# Fitting a minibinder to a YbaK/EbsC family protein

The surface in question belongs to a YbaK/EbsC family protein from Collinsella tanakaei. It combines a largely nonpolar strand, neighboring helices, a charged loop and the tip of the N-terminus. A 75-residue minibinder lays two helices across it.

Target sequence: MPYPDCDAKNLFVRDDEKRAYYLITLMGDRRVDLKEFRRRCGTRPLSLASAGDLGFIMGLESGSVTPLGLLSDEERKAAFSLDADFADDIIGAHSNDNTATVWMQAADLVRVIENHGNEARVIEL

Starting binder: MPNPENLSPAERERFRANAAEVFAAALQLYLSVKQDYELMVKNSGDEKDRRIYRKSLEVLEKFMERQRRKMEALA

In silico complex, binder last:
């Protein structure tokens, strides 16, 4: 079974009211189209979340965005959005200090995040 | 996490409970990866794949240990 050659790309975004937050995970060679994400998910206008948001919500620094940080999201403010290209594959997620990678079935990651209490969905990006 | 000695009793319990929840979630991931690893070992899977899963288990163990230490510091 081949693993992907690269880690997943993770983007942490927020809406223009700073009320909804999304962690978007896609294959590292993919480009996210935030207008398309907005249209598909019915969000308000989106922009990158600040370093303060990352620290406050997930305890992460801006160079270390990872879906594993959602497990530290006490208030469950962030929704996890996984690119459908990963849905049936192995995914690599960095540790919170960005020193190592956990390789796991993407479906298991989605399930654990949902069980933690965050919204999680698989979407075409 | 703020310095534990500067936290109120309610804040300490809040942070401890959160660390416990993070630990539980990480354990779920660990068990899933461990199951895949054990199947791979049983089925004589590729050595590269076995090393990758073993390293993932080690990362999750370290992550869980950090949460355990947070809980101890906040006890």
């Amino acid at each position: 079974m081949p693993y992907p050659d690269c880690d997943a790309k993770n983007l942490f975004v927020r809406d223009d009211e700073k009320r909804a937050y999304y962690l978007i995970t896609l294959m590292g060679d993919r480009r996210v189209d935030l207008k398309e994400f907005r249209r598909r998910c019915g969000t308000r206008p989106l922009s990158l979340a600040s370093a303060g948001d990352l620290g406050f919500i997930m305890g992460l620094e801006s160079g270390s965005v990872t879906p594993l940080g959602l497990l530290s999201d006490e208030e469950r403010k962030a929704a996890f959005s996984l690119d459908a290209d990963f849905a049936d594959d192995i995914i690599g997620a960095h540790s919170n200090d960005n020193t190592a990678t956990v390789w796991m079935q993407a479906a298991d990651l989605v399930r654990v995040i949902e069980n933690h209490g965050n919204e999680a969905r698989v979407i075409e990006l | 996490m703020p310095n534990p000695e500067n936290l109120s009793p309610a804040e300490r319990e809040r942070f401890r409970a959160n660390a416990a929840e993070v630990f539980a979630a990480a354990l779920q991931l660990y068990l899933s990866v461990k199951q895949d690893y054990e199947l791979m070992v049983k089925n004589s899977g590729d050595e590269k794949d076995r090393r990758i899963y073993r390293k993932s288990l080690e990362v999750l163990e370290k992550f869980m240990e950090r949460q355990r230490r947070k809980m101890e510091a906040l006890a």

All structures and binding effects here are predicted by computer, not measured at the bench.

Binder helix 1 runs from target E74 and R76, past target L71, to target D108. Helix 2 follows target V102 and W103 and meets target Y3. Each variant alters the baseline, meaning the best design so far. Residues belong to the binder unless marked as the target's.

## Across the two-helix face

Is the effect of V22T with F63Q on affinity enhancing, neutral or detrimental?

Prediction: Strongly detrimental. In the baseline, V22 rests on target L71 and F63 grazes target N96. The variant cannot be placed reliably on the target. Both substitutions add polarity, so lost hydrophobic surface is a plausible cause.

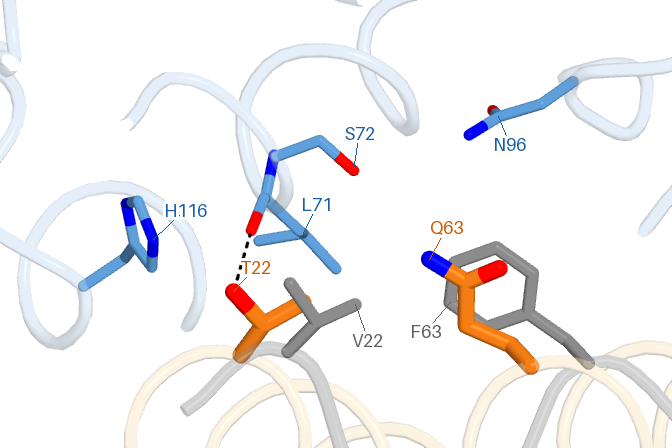
V22T and F63Q near target L71 and N96, with old side chains gray, new ones orange and target residues blue. Each close-up shows one of several predicted models, with close polar atoms joined by dashes; only those that persist from model to model count as bonds in the text.

Do E21W, I52D and V59W bring about stronger binding than the baseline's?

Prediction: No, binding weakens sharply, and no dependable bound arrangement emerges. E21 loses the charge behind its salt bridge to target R76. Aspartate puts a charge where I52 meets the rings of target Y3 and W103, and tryptophan may crowd V59's spot on target A100 and V102. Any of these could be responsible.

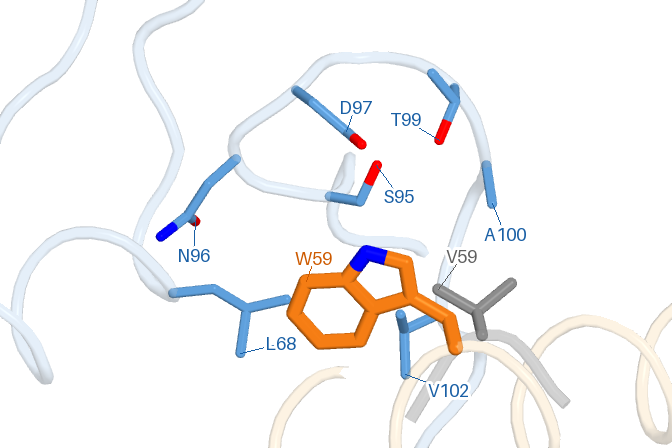
V59W beside target A100 and V102.

What would you expect A17R and S32L to do to binding strength, if anything?

Prediction: Probably strengthen it. Position 17 makes no lasting target contact either way. L32 gives up serine's hydrogen bond to target R111 but stays against target D108. Meanwhile V22 gains target S72, and Q28 touches and hydrogen-bonds to target N115, suggesting that helix 1 sits more snugly. Both substitutions enter the baseline.

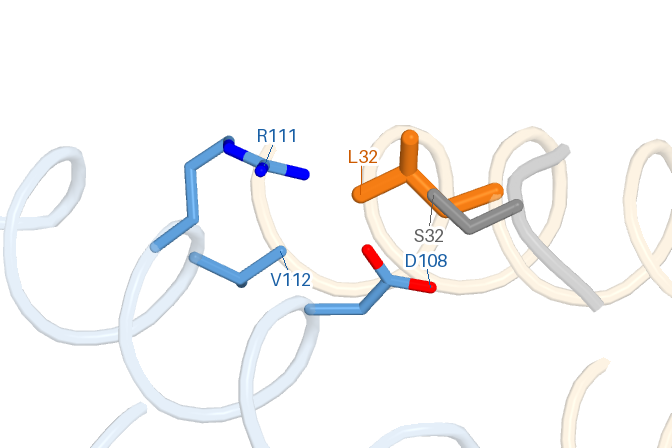
S32L beside target D108, R111 and V112.

Is binding diminished in the variant with L29F, Y53A and L60A?

Prediction: Yes, greatly. F29 keeps target M104 and V112 while trading target D108 for L68 and V102. The alanines lose Y53's contacts with target Y3 and I90 and most of L60's with target V102. Other contacts shift too, and the gains apparently cannot make up for trimming two large side chains.

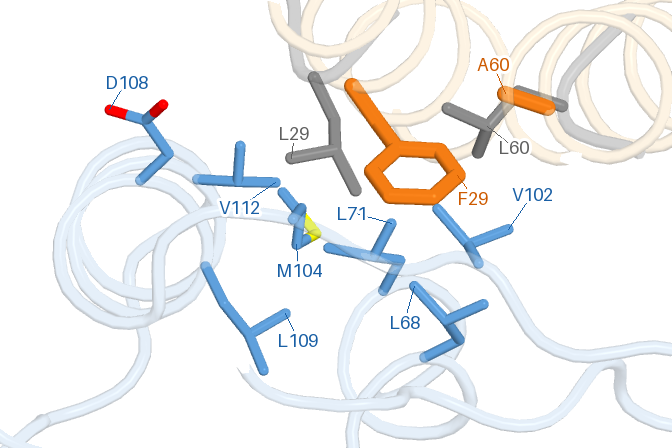
L29F and L60A around target L68, V102, M104 and V112.

## The charged loop and the N-terminal corner

Is binding gained or reduced with R14F and I52L?

Prediction: Greatly reduced. The variant's placement is uncertain, leaving only the old contacts as clues. Phenylalanine cannot reproduce R14's salt bridge to target E74, which seems a bigger disruption than exchanging isoleucine for leucine against target Y3 and W103.

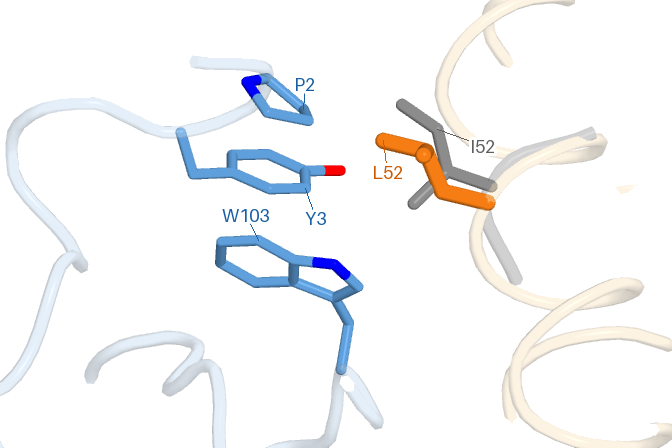
I52L beside target P2, Y3 and W103.

Is I52L paired with R66V enhancing, neutral or detrimental for affinity?

Prediction: Neutral, so the baseline stays. L52 holds target Y3 and W103 and adds target P2, while neither residue at 66 steadily engages the target. Leucine looks tolerated, which points to R14F as the likelier cause of the previous loss.

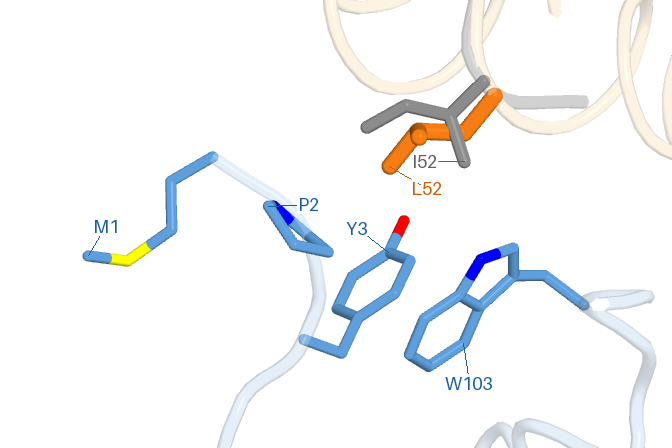
I52L with target M1, P2, Y3 and W103.

Do N18A and E21G yield stronger binding than the baseline's?

Prediction: No, binding is much weaker. A18 still touches target E74 and K48 picks up target P2, but the salt bridge from E21 to target R76 disappears. That charge pair probably matters, though flexible glycine may also destabilize the helix.

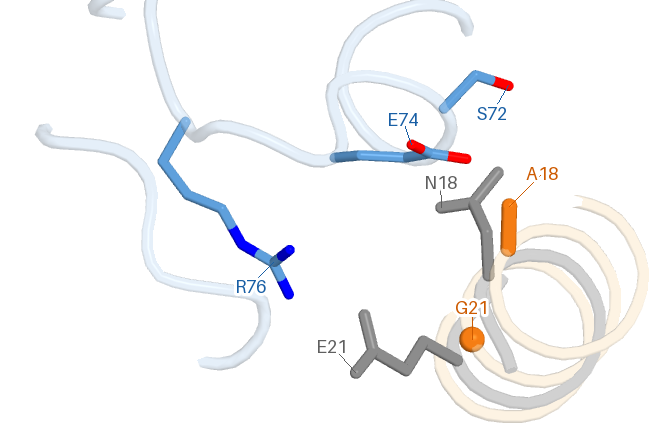
N18A and E21G near target E74 and R76.

## Along the strand and its edges

What should Y53L and L60I do to the strength of binding?

Prediction: Probably weaken it. I60 preserves the contact with target V102. L53, however, only brushes target W103, whereas tyrosine spans target Y3 and I90. The aromatic ring's reach seems hard to replace with a shorter side chain.

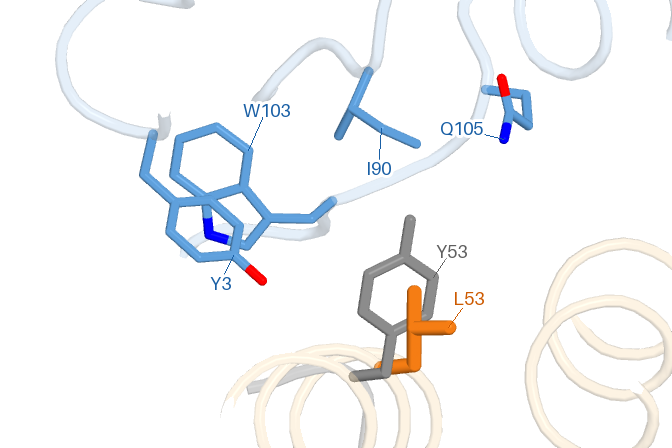
Y53L among target Y3, I90, W103 and Q105.

Does the variant with R50I, I52L and F63W show diminished binding?

Prediction: No, it is enhanced. Where F63 merely skims target N96, W63 lies against target L68 and L71, a natural match for a broad aromatic ring. L52 retains target Y3 and W103, position 50 remains without a steady partner, and Y53 gains target W103 and M104. Tryptophan is a plausible contributor but is not tested alone. All three substitutions carry forward.

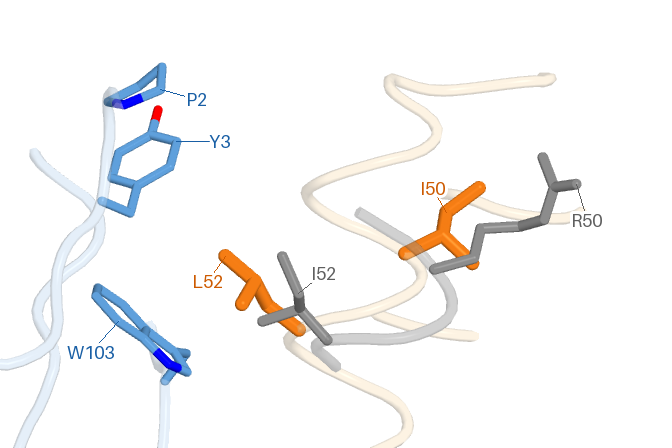
I52L and R50I with target P2, Y3 and W103.

Do we gain or lose binding with F15L and D49R?

Prediction: Neither, and the baseline stands. Position 15 has no stable contact before or after. R49 leans on target I90, where aspartate only skirts target Y3 and I90. V33 also settles onto target M104, and K48 forms a salt bridge with target D5. These added contacts do not explain the flat result.

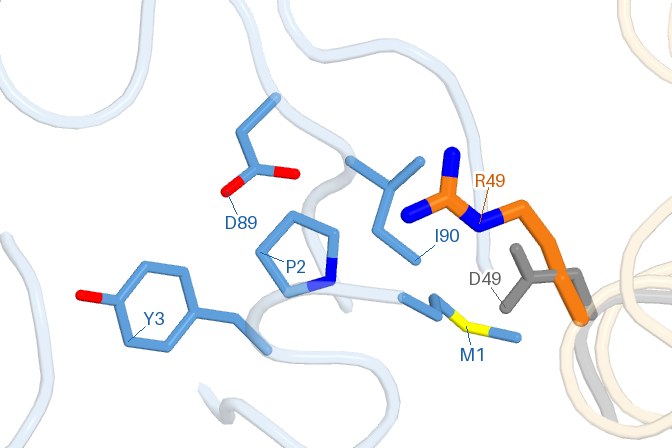
D49R near target Y3, D89 and I90.

How would you classify D36R with K48A: enhancing, neutral or detrimental?

Prediction: Neutral, so neither is kept. D36 sits near the like charge of target D108; arginine turns that into a salt bridge and also reaches target Q105. But A48 abandons target P2 and Y3, and target W103 loses Y53 while gaining packing from S56. Gains and losses may cancel.

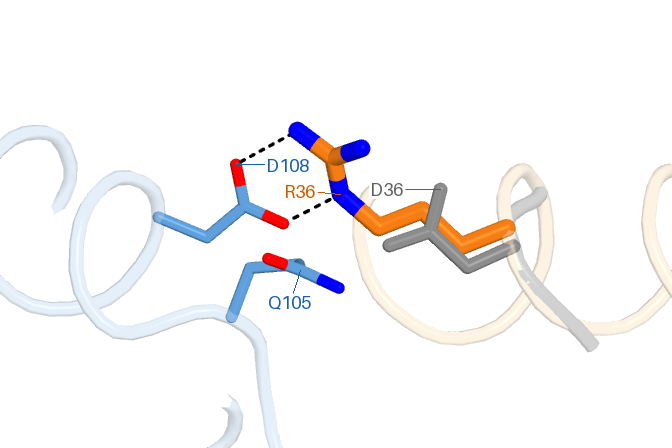
D36R beside target Q105 and D108.

Do V33I and K48I make binding stronger than the baseline's?

Prediction: No, it roughly matches the baseline, which stays. I33 firms up valine's faint contact with target M104, while I48 keeps target Y3 but loses target P2. Both positions appear to have some latitude.

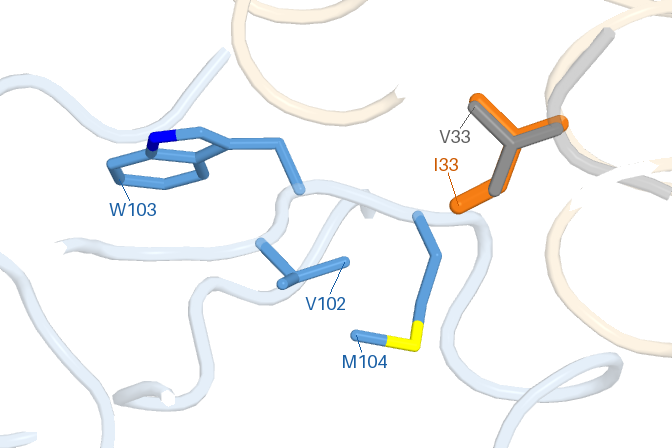
V33I near target V102, W103 and M104.

What effect, if any, would you expect from D49M and S56L?

Prediction: Probably much weaker binding, with no trustworthy bound structure. D49 has only glancing contact with target Y3 and I90, but S56 nestles against target V102 and hydrogen-bonds to the backbone of target W103. Leucine cannot make that bond and may be too bulky so close to the strand, making it the likelier culprit.

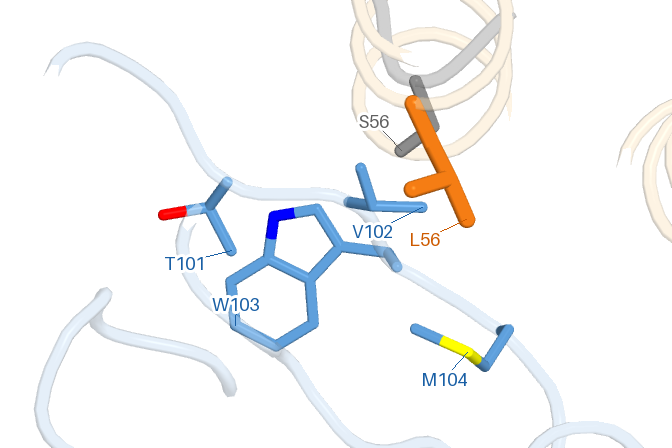
S56L near target V102 and W103, with the variant laid onto the earlier design's pose.

## Against the target's helices

Is binding diminished by A26L and Q28L?

Prediction: No, it is enhanced. L26 reaches target L71, where alanine has no steady contact. L28 covers target V112 and N115 as glutamine does, but with a nonpolar surface. W63 exchanges target L71 for target S95 and N96, and V22 leaves target S72. Extra hydrophobic burial may explain the gain, and both leucines join the baseline.

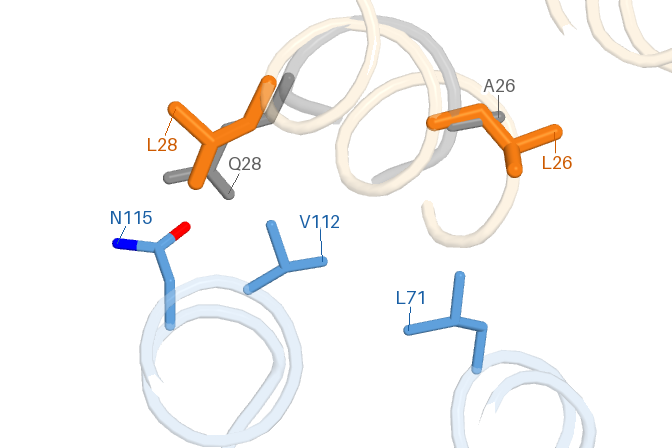
Q28L and A26L beside target L71, V112 and N115.

Is binding gained or reduced with L28R, L32A and I50R?

Prediction: Reduced, by a wide margin. R28 keeps target N115 but loses target V112. A32 still meets target D108, with less side chain to offer, and position 50 again lacks a steady contact. Thinner nonpolar cover around target V112 is a reasonable explanation, though the three effects cannot be separated.

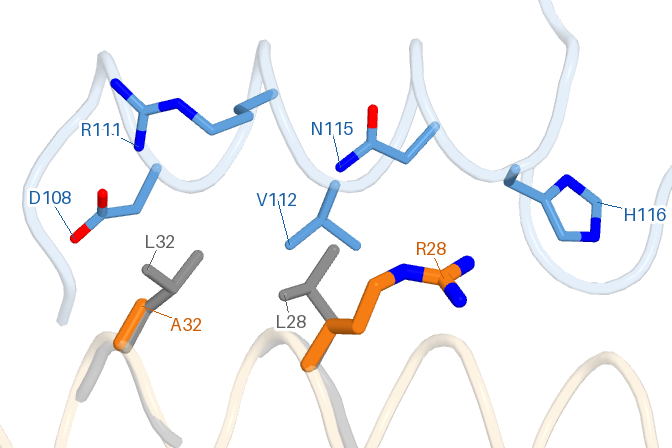
L28R and L32A near target D108, V112 and N115.

Are A25D and L60K together enhancing, neutral or detrimental?

Prediction: Highly detrimental. D25 stays on target L71 and even adds a hydrogen bond to target H116, while K60 stays on target V102. Yet both now press charges against nonpolar residues, probably at a cost in shedding water. L26 also loses target L71, and Y53 loses target W103.

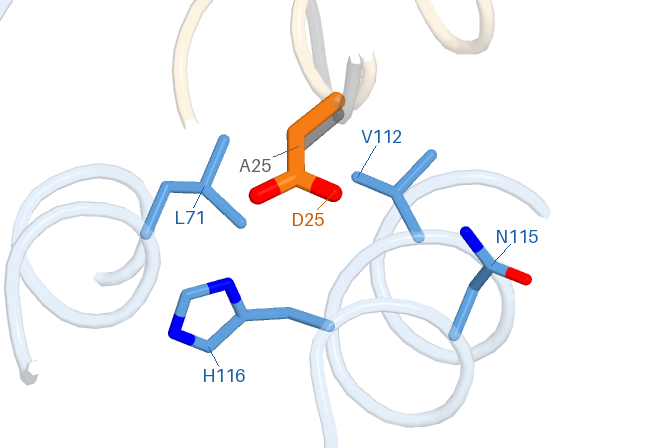
A25D beside target L71 and H116.

## The whole interface

The best design combines A17R, A26L, Q28L, S32L, R50I, I52L and F63W. It is predicted to bind far better than the start, and its interface is modelled with confidence.

Final binder: MPNPENLSPAERERFRRNAAEVFAALLLLYLLVKQDYELMVKNSGDEKDIRLYRKSLEVLEKWMERQRRKMEALA

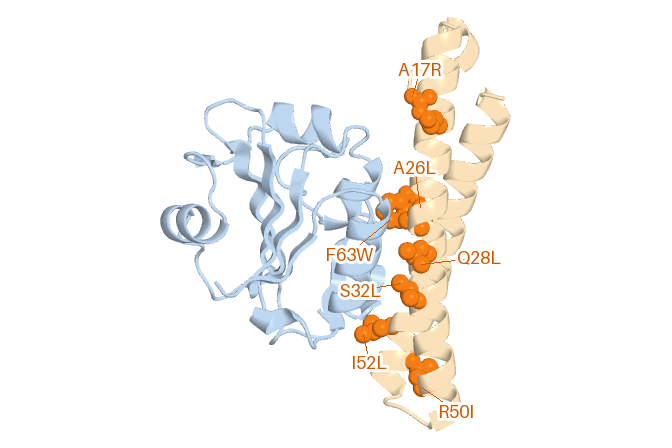
The final complex, with the target pale blue, the binder pale orange and side chains that differ from the start as orange spheres.

On helix 1, the predictions favor a nonpolar face: A25 and L26 on target L71, L28 and L29 around target V112, and L32 beside them. At the charged loop, they favor keeping positive R14 opposite target E74 and negative E21 opposite target R76.

On helix 2, they favor leucine or isoleucine at 52 against target Y3 and W103, aromatic Y53 across target I90 and W103, and aliphatic V59 and L60 on target V102. Small, polar S56 suits the strand's backbone, and large W63 reaches target L68.

Because the substitutions come in groups, these preferences are inferences. With that caution, the predictions argue against putting charges on the nonpolar face, shrinking its large side chains, crowding position 56 or removing the two salt bridges to the loop.